Redesigning a nanobody against a HigA antidote protein

The target was a bacterial HigA family protein, the antidote of a toxin-antitoxin addiction module.

Target sequence: MSRPPTHPGEYIEETLEELNMSARELSLVLGVPTNRITEIVRGRRGITADTALRIGRWLGTGPDVWMNLQKTWELRTAEQDHGADIERSVRPREVAEADSPVYGT

Starting nanobody (VHH): EVQLVESGGGVVQPGGSLRLSCVASRITNGIRIAAWYRQTPGNQRDWLATIMAKGTTFYADSVKGRFTVSRDNAKNTVYLQMNSLRPEDTALYYCRDYKPNYWGQGTLVTVSS

The two are predicted to dock like this:
């Protein structure tokens, strides 16, 4: 049984809790509207490159880890929501693959 | 007064392992969010890993799979386990506590080929 992928906003929320900061305080530190932070924390908004650069500078991690978390969440979510349908409707392009049942047909 | 003390650095051959420790002294509340950085001469400090109080971890791509950050709250200590070391990992390694925002003085790791 797979569990839902973790939205990057859950890590932001945990950070705020551990630092005793509100979403509004973070929005002032990052120079962004407060609703950007609250929507990310609640899983309703993804982390864009602009947000990743700001969070990455704030925490000293750089932006890449935040973009990777967003990418992973998007792929895992799409797999859970549409993966079976995609496998049924989209066939791999036929190449000389040893284990493909459509090989050479 | 808060003081972070890194230890465990040394000289190791490529492919080897080291475990670094970061102990907080004179902290009544313990380390809350800890991170490891490293620095080579003439360069900025590079972030490597972060561990939160609840154990959530993050890693830079350059060390993911080779380095593991962990903590022992009873000892007020954070660790960095470094495996599969390469000459490029030669650096001064720092521990950081985000609240208060404080740094240790560093422990030297040399990976000689």
């Amino acid at each position: 049984m797979s569990r839902p992928p973790t939205h990057p906003g859950e890590y932001i929320e945990e950070t705020l809790e551990e630092l005793n900061m509100s979403a509004r305080e973070l929005s002032l530190v990052l120079g962004v509207p407060t609703n950007r932070i609250t929507e990310i924390v609640r899983g309703r908004r993804g982390i864009t490159a602009d947000t990743a650069l700001r969070i990455g500078r704030w925490l000293g991690t750089g932006p890449d880890v935040w973009m990777n978390l967003q990418k992973t969440w998007e792929l895992r979510t799409a797999e859970q929501d549409h993966g079976a349908d995609i496998e049924r409707s989209v066939r791999p392009r036929e190449v000389a693959e040893a284990d493909s049942p459509v090989y050479g047909t | 007064e808060v003081q972070l003390v890194e230890s465990g650095g040394g000289v190791v051959q490529p492919g080897g392992s080291l475990r670094l420790s970061c102990v907080a002294s004179r902290i009544t509340n313990g380390i809350r969010i800890a991170a490891w950085y490293r620095q080579t001469p003439g360069n900025q400090r590079d972030w490597l890993a972060t561990i939160m109080a609840k154990g959530t971890t993050f890693y830079a791509d350059s060390v993911k799979g080779r380095f593991t950050v962990s903590r022992d709250n009873a000892k007020n200590t954070v660790y960095l386990q470094m495996n599969s070391l390469r000459p490029e990992d030669t650096a001064l390694y720092y521990c950081r506590d985000y609240k208060p925002n404080y740094w240790g003085q560093g422990t030297l790791v040399t990976v000689s080929s």

The site was mostly helical. It combined an acidic stretch (target E10, E14 and E18) with a largely hydrophobic surface (target Y11, L19, L59, V65, W66 and L69) and the loop at target G60 and T61. The nanobody met it with CDR2, flanked by I33 in CDR1, Y98 and K99 in CDR3, and framework residues Y37, W47 and D61. Numbering is sequential along each chain, and all changes were made in the nanobody. The structures, and every verdict on whether a change helped or hurt binding, came from computation rather than measurement.

Trial 1. M52A, made in the starting design, gave a large predicted loss. The CDR2 methionine had lain against target E14, and with alanine the complex could not be modelled with confidence. A methyl group probably left too much of that space empty.

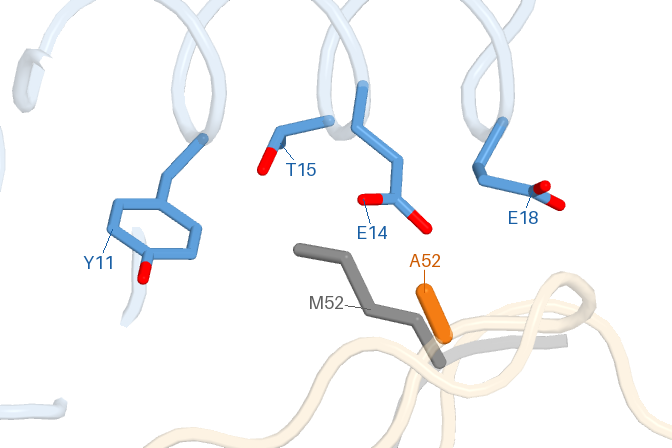
M52A beside target Y11, E14, T15 and E18, with the old side chain gray, the new one orange and target residues blue. Only one of the repeated predictions is pictured each time, with dashes for its possible hydrogen bonds; a bond that most other predictions lack is treated as absent in the text.

Trial 2. With A53Y and Y59L, both in CDR2, predicted binding was essentially unchanged. The alanine had rested against target E18, which the much larger tyrosine only grazed. Nanobody Y59 had just brushed target V65, and leucine made no lasting contact. Neither side chain added anything evident, and the starting design remained the current lead.

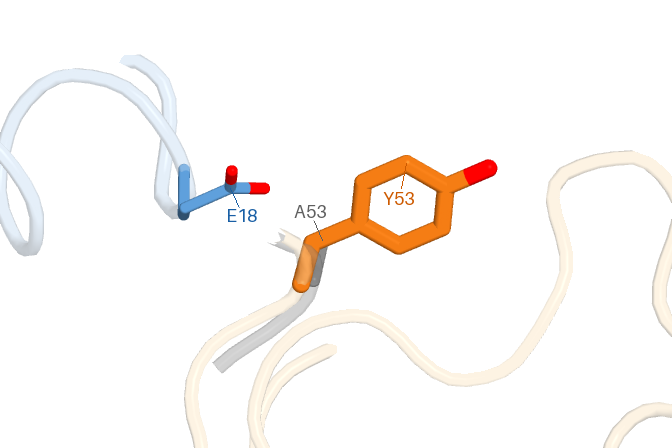
A53Y beside target E18.

Trial 3. M52R was computed to be strongly unfavorable. Methionine's contact with target E14 gave way to a complex with no reliable placement. Arginine might seem a natural partner for glutamate, but this position may be too confined for a long, charged side chain.

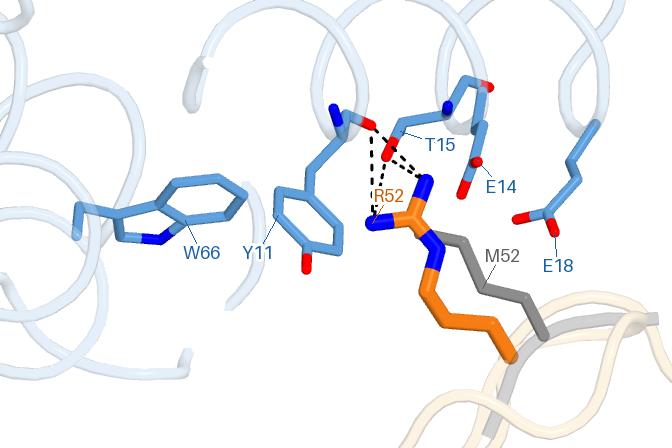
M52R with target Y11, E14, T15, E18 and W66.

Trial 4. Predicted binding was reduced by F58V with Y59K. In CDR2, valine reached the same target residues as phenylalanine (Y11, V65 and L69), while lysine, like tyrosine, only skimmed target V65. The contacts therefore did not explain the loss. Valine may have filled the hydrophobic patch less well, but the lysine could also have contributed.

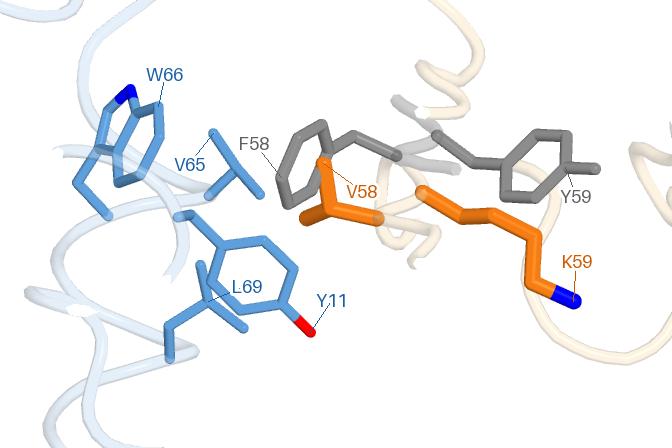
F58V and Y59K with target Y11, V65, W66 and L69.

Trial 5. Y59W and Y98V together left predicted binding about level, and were not kept. Tryptophan at 59 stayed at the fringe of target V65. In CDR3, Y98 had lain against target L59 and hydrogen-bonded to its backbone, whereas valine held no consistent contact. That loss had surprisingly little effect, so Y98 may have been dispensable, at least alongside the tryptophan.

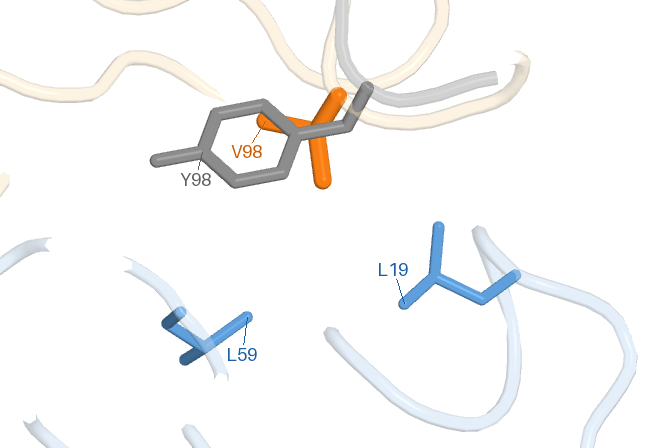
Y98V near target L19 and L59.

Trial 6. A53R with T56R produced a predicted gain and became the current lead. R53 kept alanine's contact with target E18 and added a salt bridge to it. T56 had touched target Y11 and hydrogen-bonded to E14; arginine lay against both and formed salt bridges to E10 and E14. Nanobody F58 also traded target L69 for W66. Matching positive charge to the acidic helix was the likely benefit, though the shares of these CDR2 changes could not be separated.

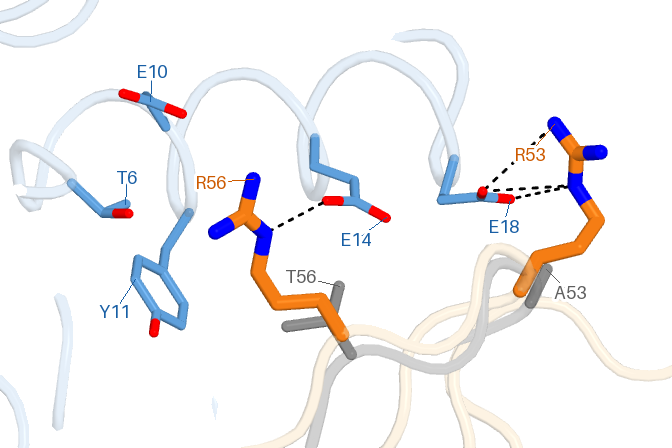
T56R and A53R with target T6, E10, Y11, E14 and E18.

Trial 7. The predicted effect of M52R with R56K was strongly negative. In the current lead, M52 lay against target E14 and T15, and R56 paired with E10 and E14, but the variant had no dependable binding geometry. M52R alone had done the same in trial 3, so this said little about the lysine.

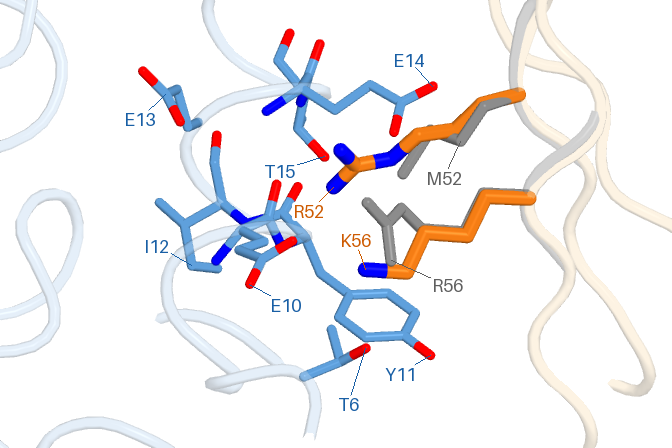
M52R and R56K, laid onto the earlier design's pose, with target T6, E10, Y11, I12, E13, E14 and T15.

Trial 8. R56Y with F58R gave a large predicted loss, and the nanobody could not be placed with confidence. The pair removed the charge facing target E10 and E14, and put a charge where phenylalanine had met target Y11, V65 and W66. Either mismatch could have been responsible.

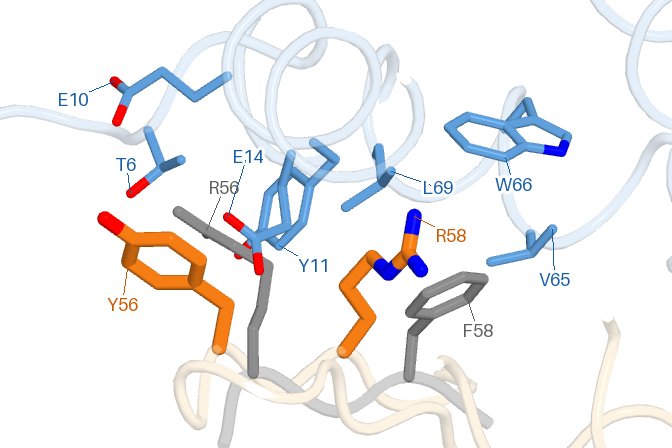
F58R and R56Y with target T6, E10, Y11, E14, V65, W66 and L69.

Trial 9. R56K on its own was computed to be unfavorable. Lysine still lay against target Y11 and E14 but lost the salt bridges to E10 and E14, and framework Y37 no longer packed against target G60. Positive charge alone was evidently insufficient. Arginine's longer reach and broad guanidinium group probably let it span the neighboring glutamates.

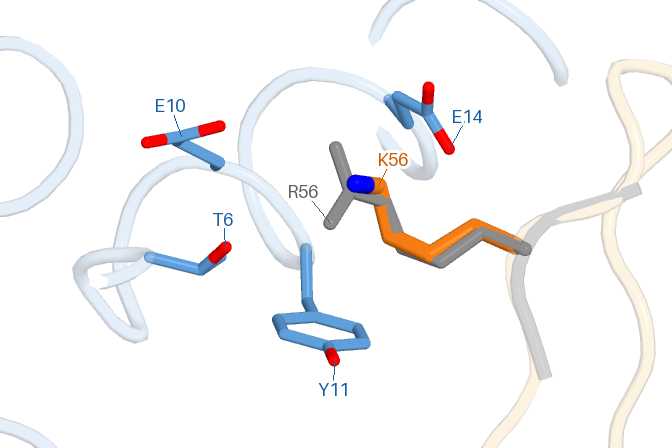
R56K with target T6, E10, Y11 and E14.

Trial 10. Predicted binding was sharply reduced by R96S with K99H, both in CDR3. R96 had only grazed target L59 and G60, while K99 had lain along target L19 and hydrogen-bonded to its backbone. Neither replacement held a contact. Nanobody I33 also lost target T15 and L19, and Y37 its hydrogen bond to the target G60 backbone, although R53 gained a backbone hydrogen bond with target E18. The shorter side chains seemed to loosen this whole flank.

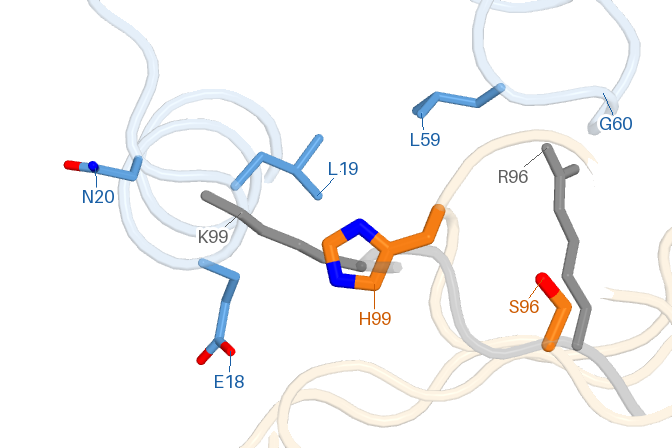
K99H and R96S with target E18, L19, N20, L59 and G60.

Trial 11. F58L had a positive predicted effect and was carried into the current lead. Leucine kept phenylalanine's contacts with target Y11, V65 and W66 and reached L69 as well. The gain came despite framework D61 approaching the like charge of target D64. Leucine's flexible, branched shape probably fitted this hydrophobic patch better than a flat ring, while reaching further than valine.

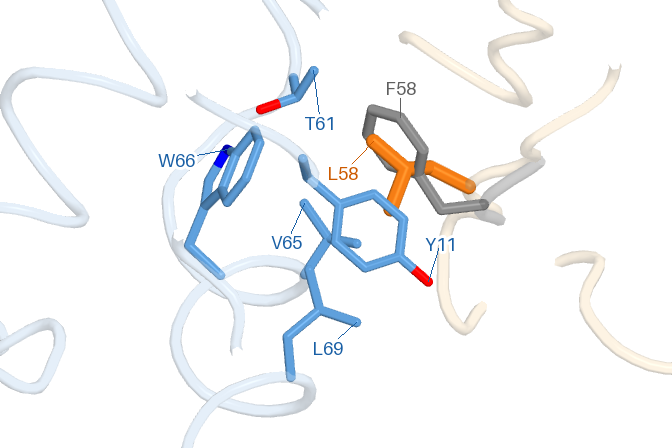
F58L with target Y11, T61, V65, W66 and L69.

Trial 12. With M52H, predicted binding was about the same, and methionine was retained. Where methionine had touched target E14, histidine lay against both E14 and T15 and hydrogen-bonded to them. Nanobody R53 gained a backbone hydrogen bond with target E18, R96 bonded to the target L59 backbone, and D61 moved away from target D64. A polar ring was thus tolerated, but the added contacts did not account for the flat result.

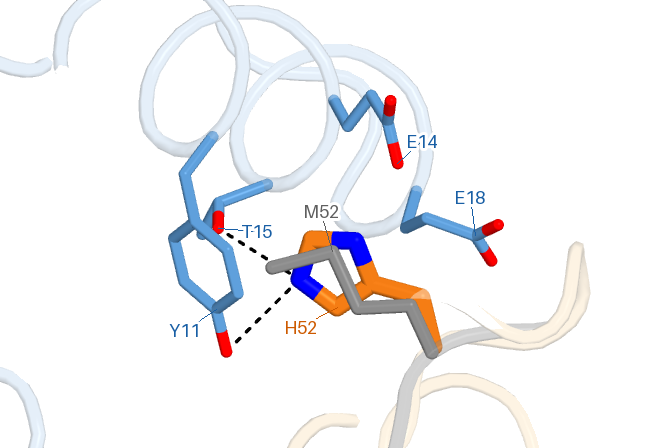
M52H with target Y11, E14, T15 and E18.

Trial 13. M52V with T57H was computed to be highly unfavorable. Valine only brushed target E14 and E18, giving up methionine's close contact with E14. At CDR2 position 57, histidine was as marginal to target Y11 as threonine had been. Given the alanine result, a side chain too short at 52 was the likelier cause, though it was not isolated.

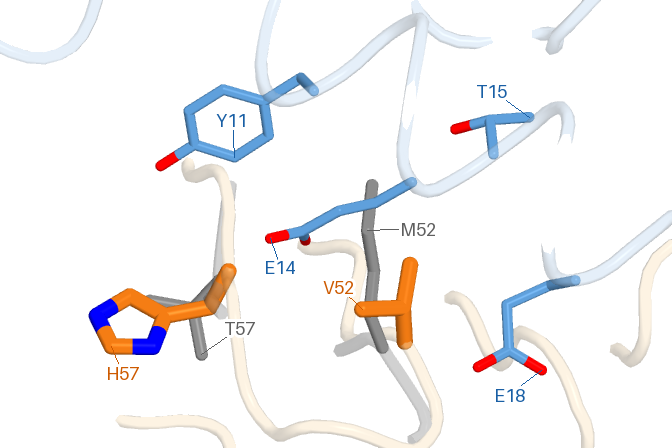
M52V and T57H with target Y11, E14, T15 and E18.

Trial 14. L58E brought a large predicted loss. Leucine had sat among target Y11, V65, W66 and L69, and with glutamate no trustworthy complex emerged. Burying a carboxylate in that hydrophobic patch, on an already acidic site, would presumably be costly.

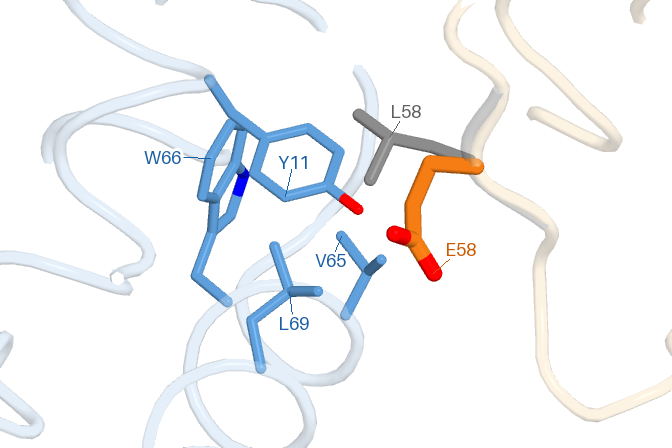
L58E, laid onto the earlier design's pose, with target Y11, V65, W66 and L69.

Trial 15. Predicted binding was improved by M52Y with R53N, which became the current lead. Tyrosine kept methionine's contact with target E14, extended it to T15 and hydrogen-bonded to T15. Asparagine stayed against target E18 but gave up arginine's salt bridge, and nanobody R96 gained a hydrogen bond to the target L59 backbone. A large, uncharged ring plausibly filled position 52 well, though neither change was tested alone. The salt bridge from 53 was apparently not essential.

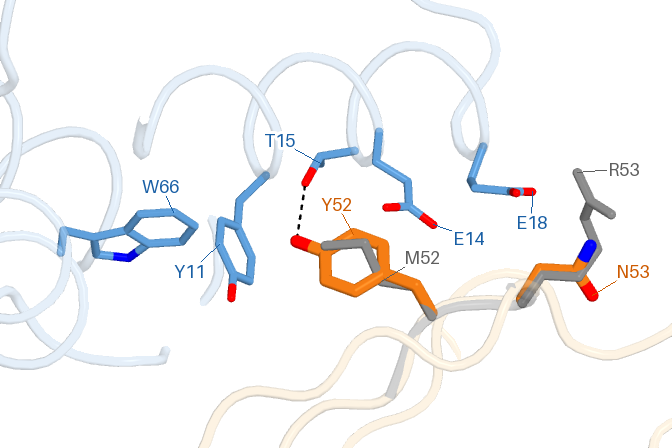
M52Y and R53N with target Y11, E14, T15, E18 and W66.

Trial 16. I33L, in CDR1, had a roughly neutral predicted effect and was not adopted. Leucine kept isoleucine's contacts with target E18 and L19 but lost T15. Nanobody Y52 gained a hydrogen bond to the target Y11 backbone and N53 a backbone hydrogen bond with target E18, while R32 and N53 stopped packing against E18. These small shifts appeared to cancel.

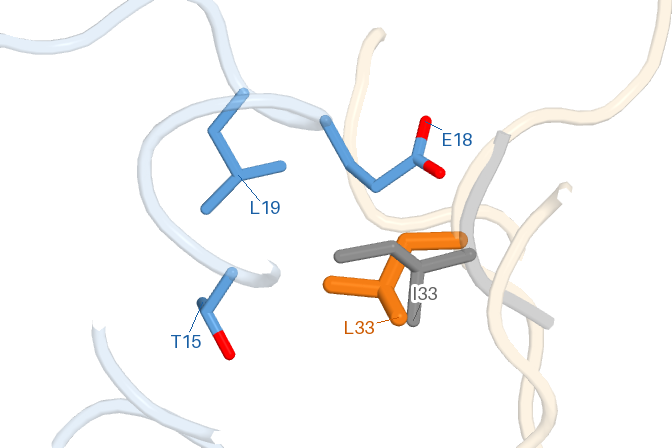
I33L with target T15, E18 and L19.

Trial 17. The predicted effect of I33R with K54R was strongly negative. Isoleucine's packing against target T15, E18 and L19 gave way to just a backbone hydrogen bond with E18. In CDR2, K54 had only skimmed target E14, and arginine formed a salt bridge to E17. Nanobody Y52 and N53 gained contacts with target E18, but R32 lost its packing and salt bridge there, and Y37 its hydrogen bond to the target G60 backbone. Losing the hydrophobic side chain at 33 probably outweighed the gains, although the changes were not separated.

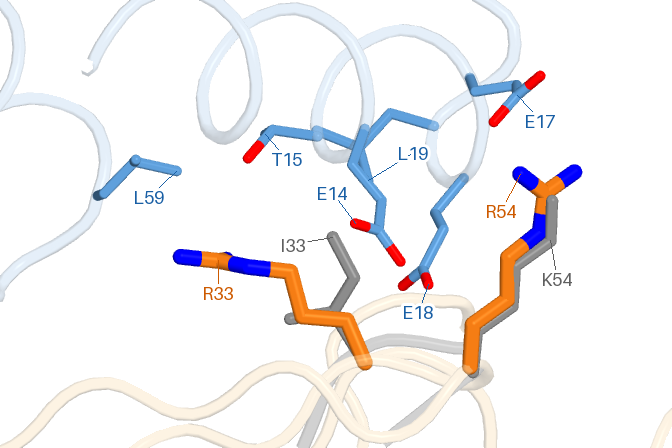
I33R and K54R with target E14, T15, E17, E18, L19 and L59.

The best design was that of trial 15, carrying M52Y, A53N, T56R and F58L relative to the start. It showed a large predicted gain over the starting nanobody, with a confidently modelled interface.

Final sequence: EVQLVESGGGVVQPGGSLRLSCVASRITNGIRIAAWYRQTPGNQRDWLATIYNKGRTLYADSVKGRFTVSRDNAKNTVYLQMNSLRPEDTALYYCRDYKPNYWGQGTLVTVSS

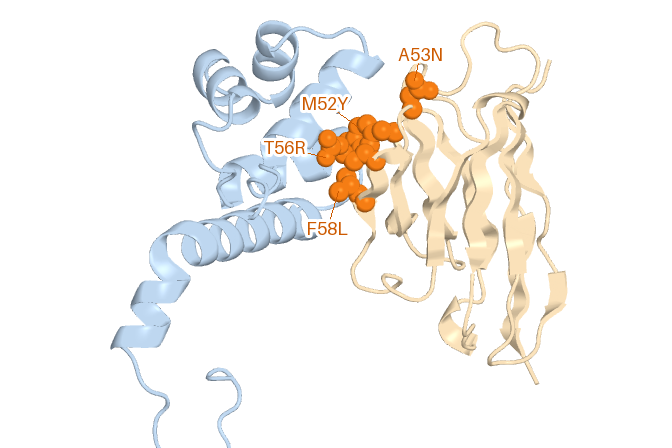
The final complex, with the target pale blue, the nanobody pale orange and the side chains that differ from the start as orange spheres.

For this target, the predictions favored an interface centered on nanobody CDR2. They favored arginine at 56 to span target E10 and E14, leucine at 58 for the patch of target Y11, V65, W66 and L69, and a sizeable uncharged side chain at 52 against target E14 and T15, with tyrosine in the best design. Around that core, they favored isoleucine or leucine at 33, against target E18 and L19, and keeping R96 and K99 together for the backbone at target L59 and L19. Nanobody R32, Y37, W47 and D61 also made contacts but were never varied, while positions 53, 59 and 98 seemed more permissive. The predictions argued against small side chains or arginine at 52, lysine at 56, and charge at 58 or, less certainly, at 33. Even on this acidic site, added positive charge was favored only where it could reach a glutamate without displacing close packing.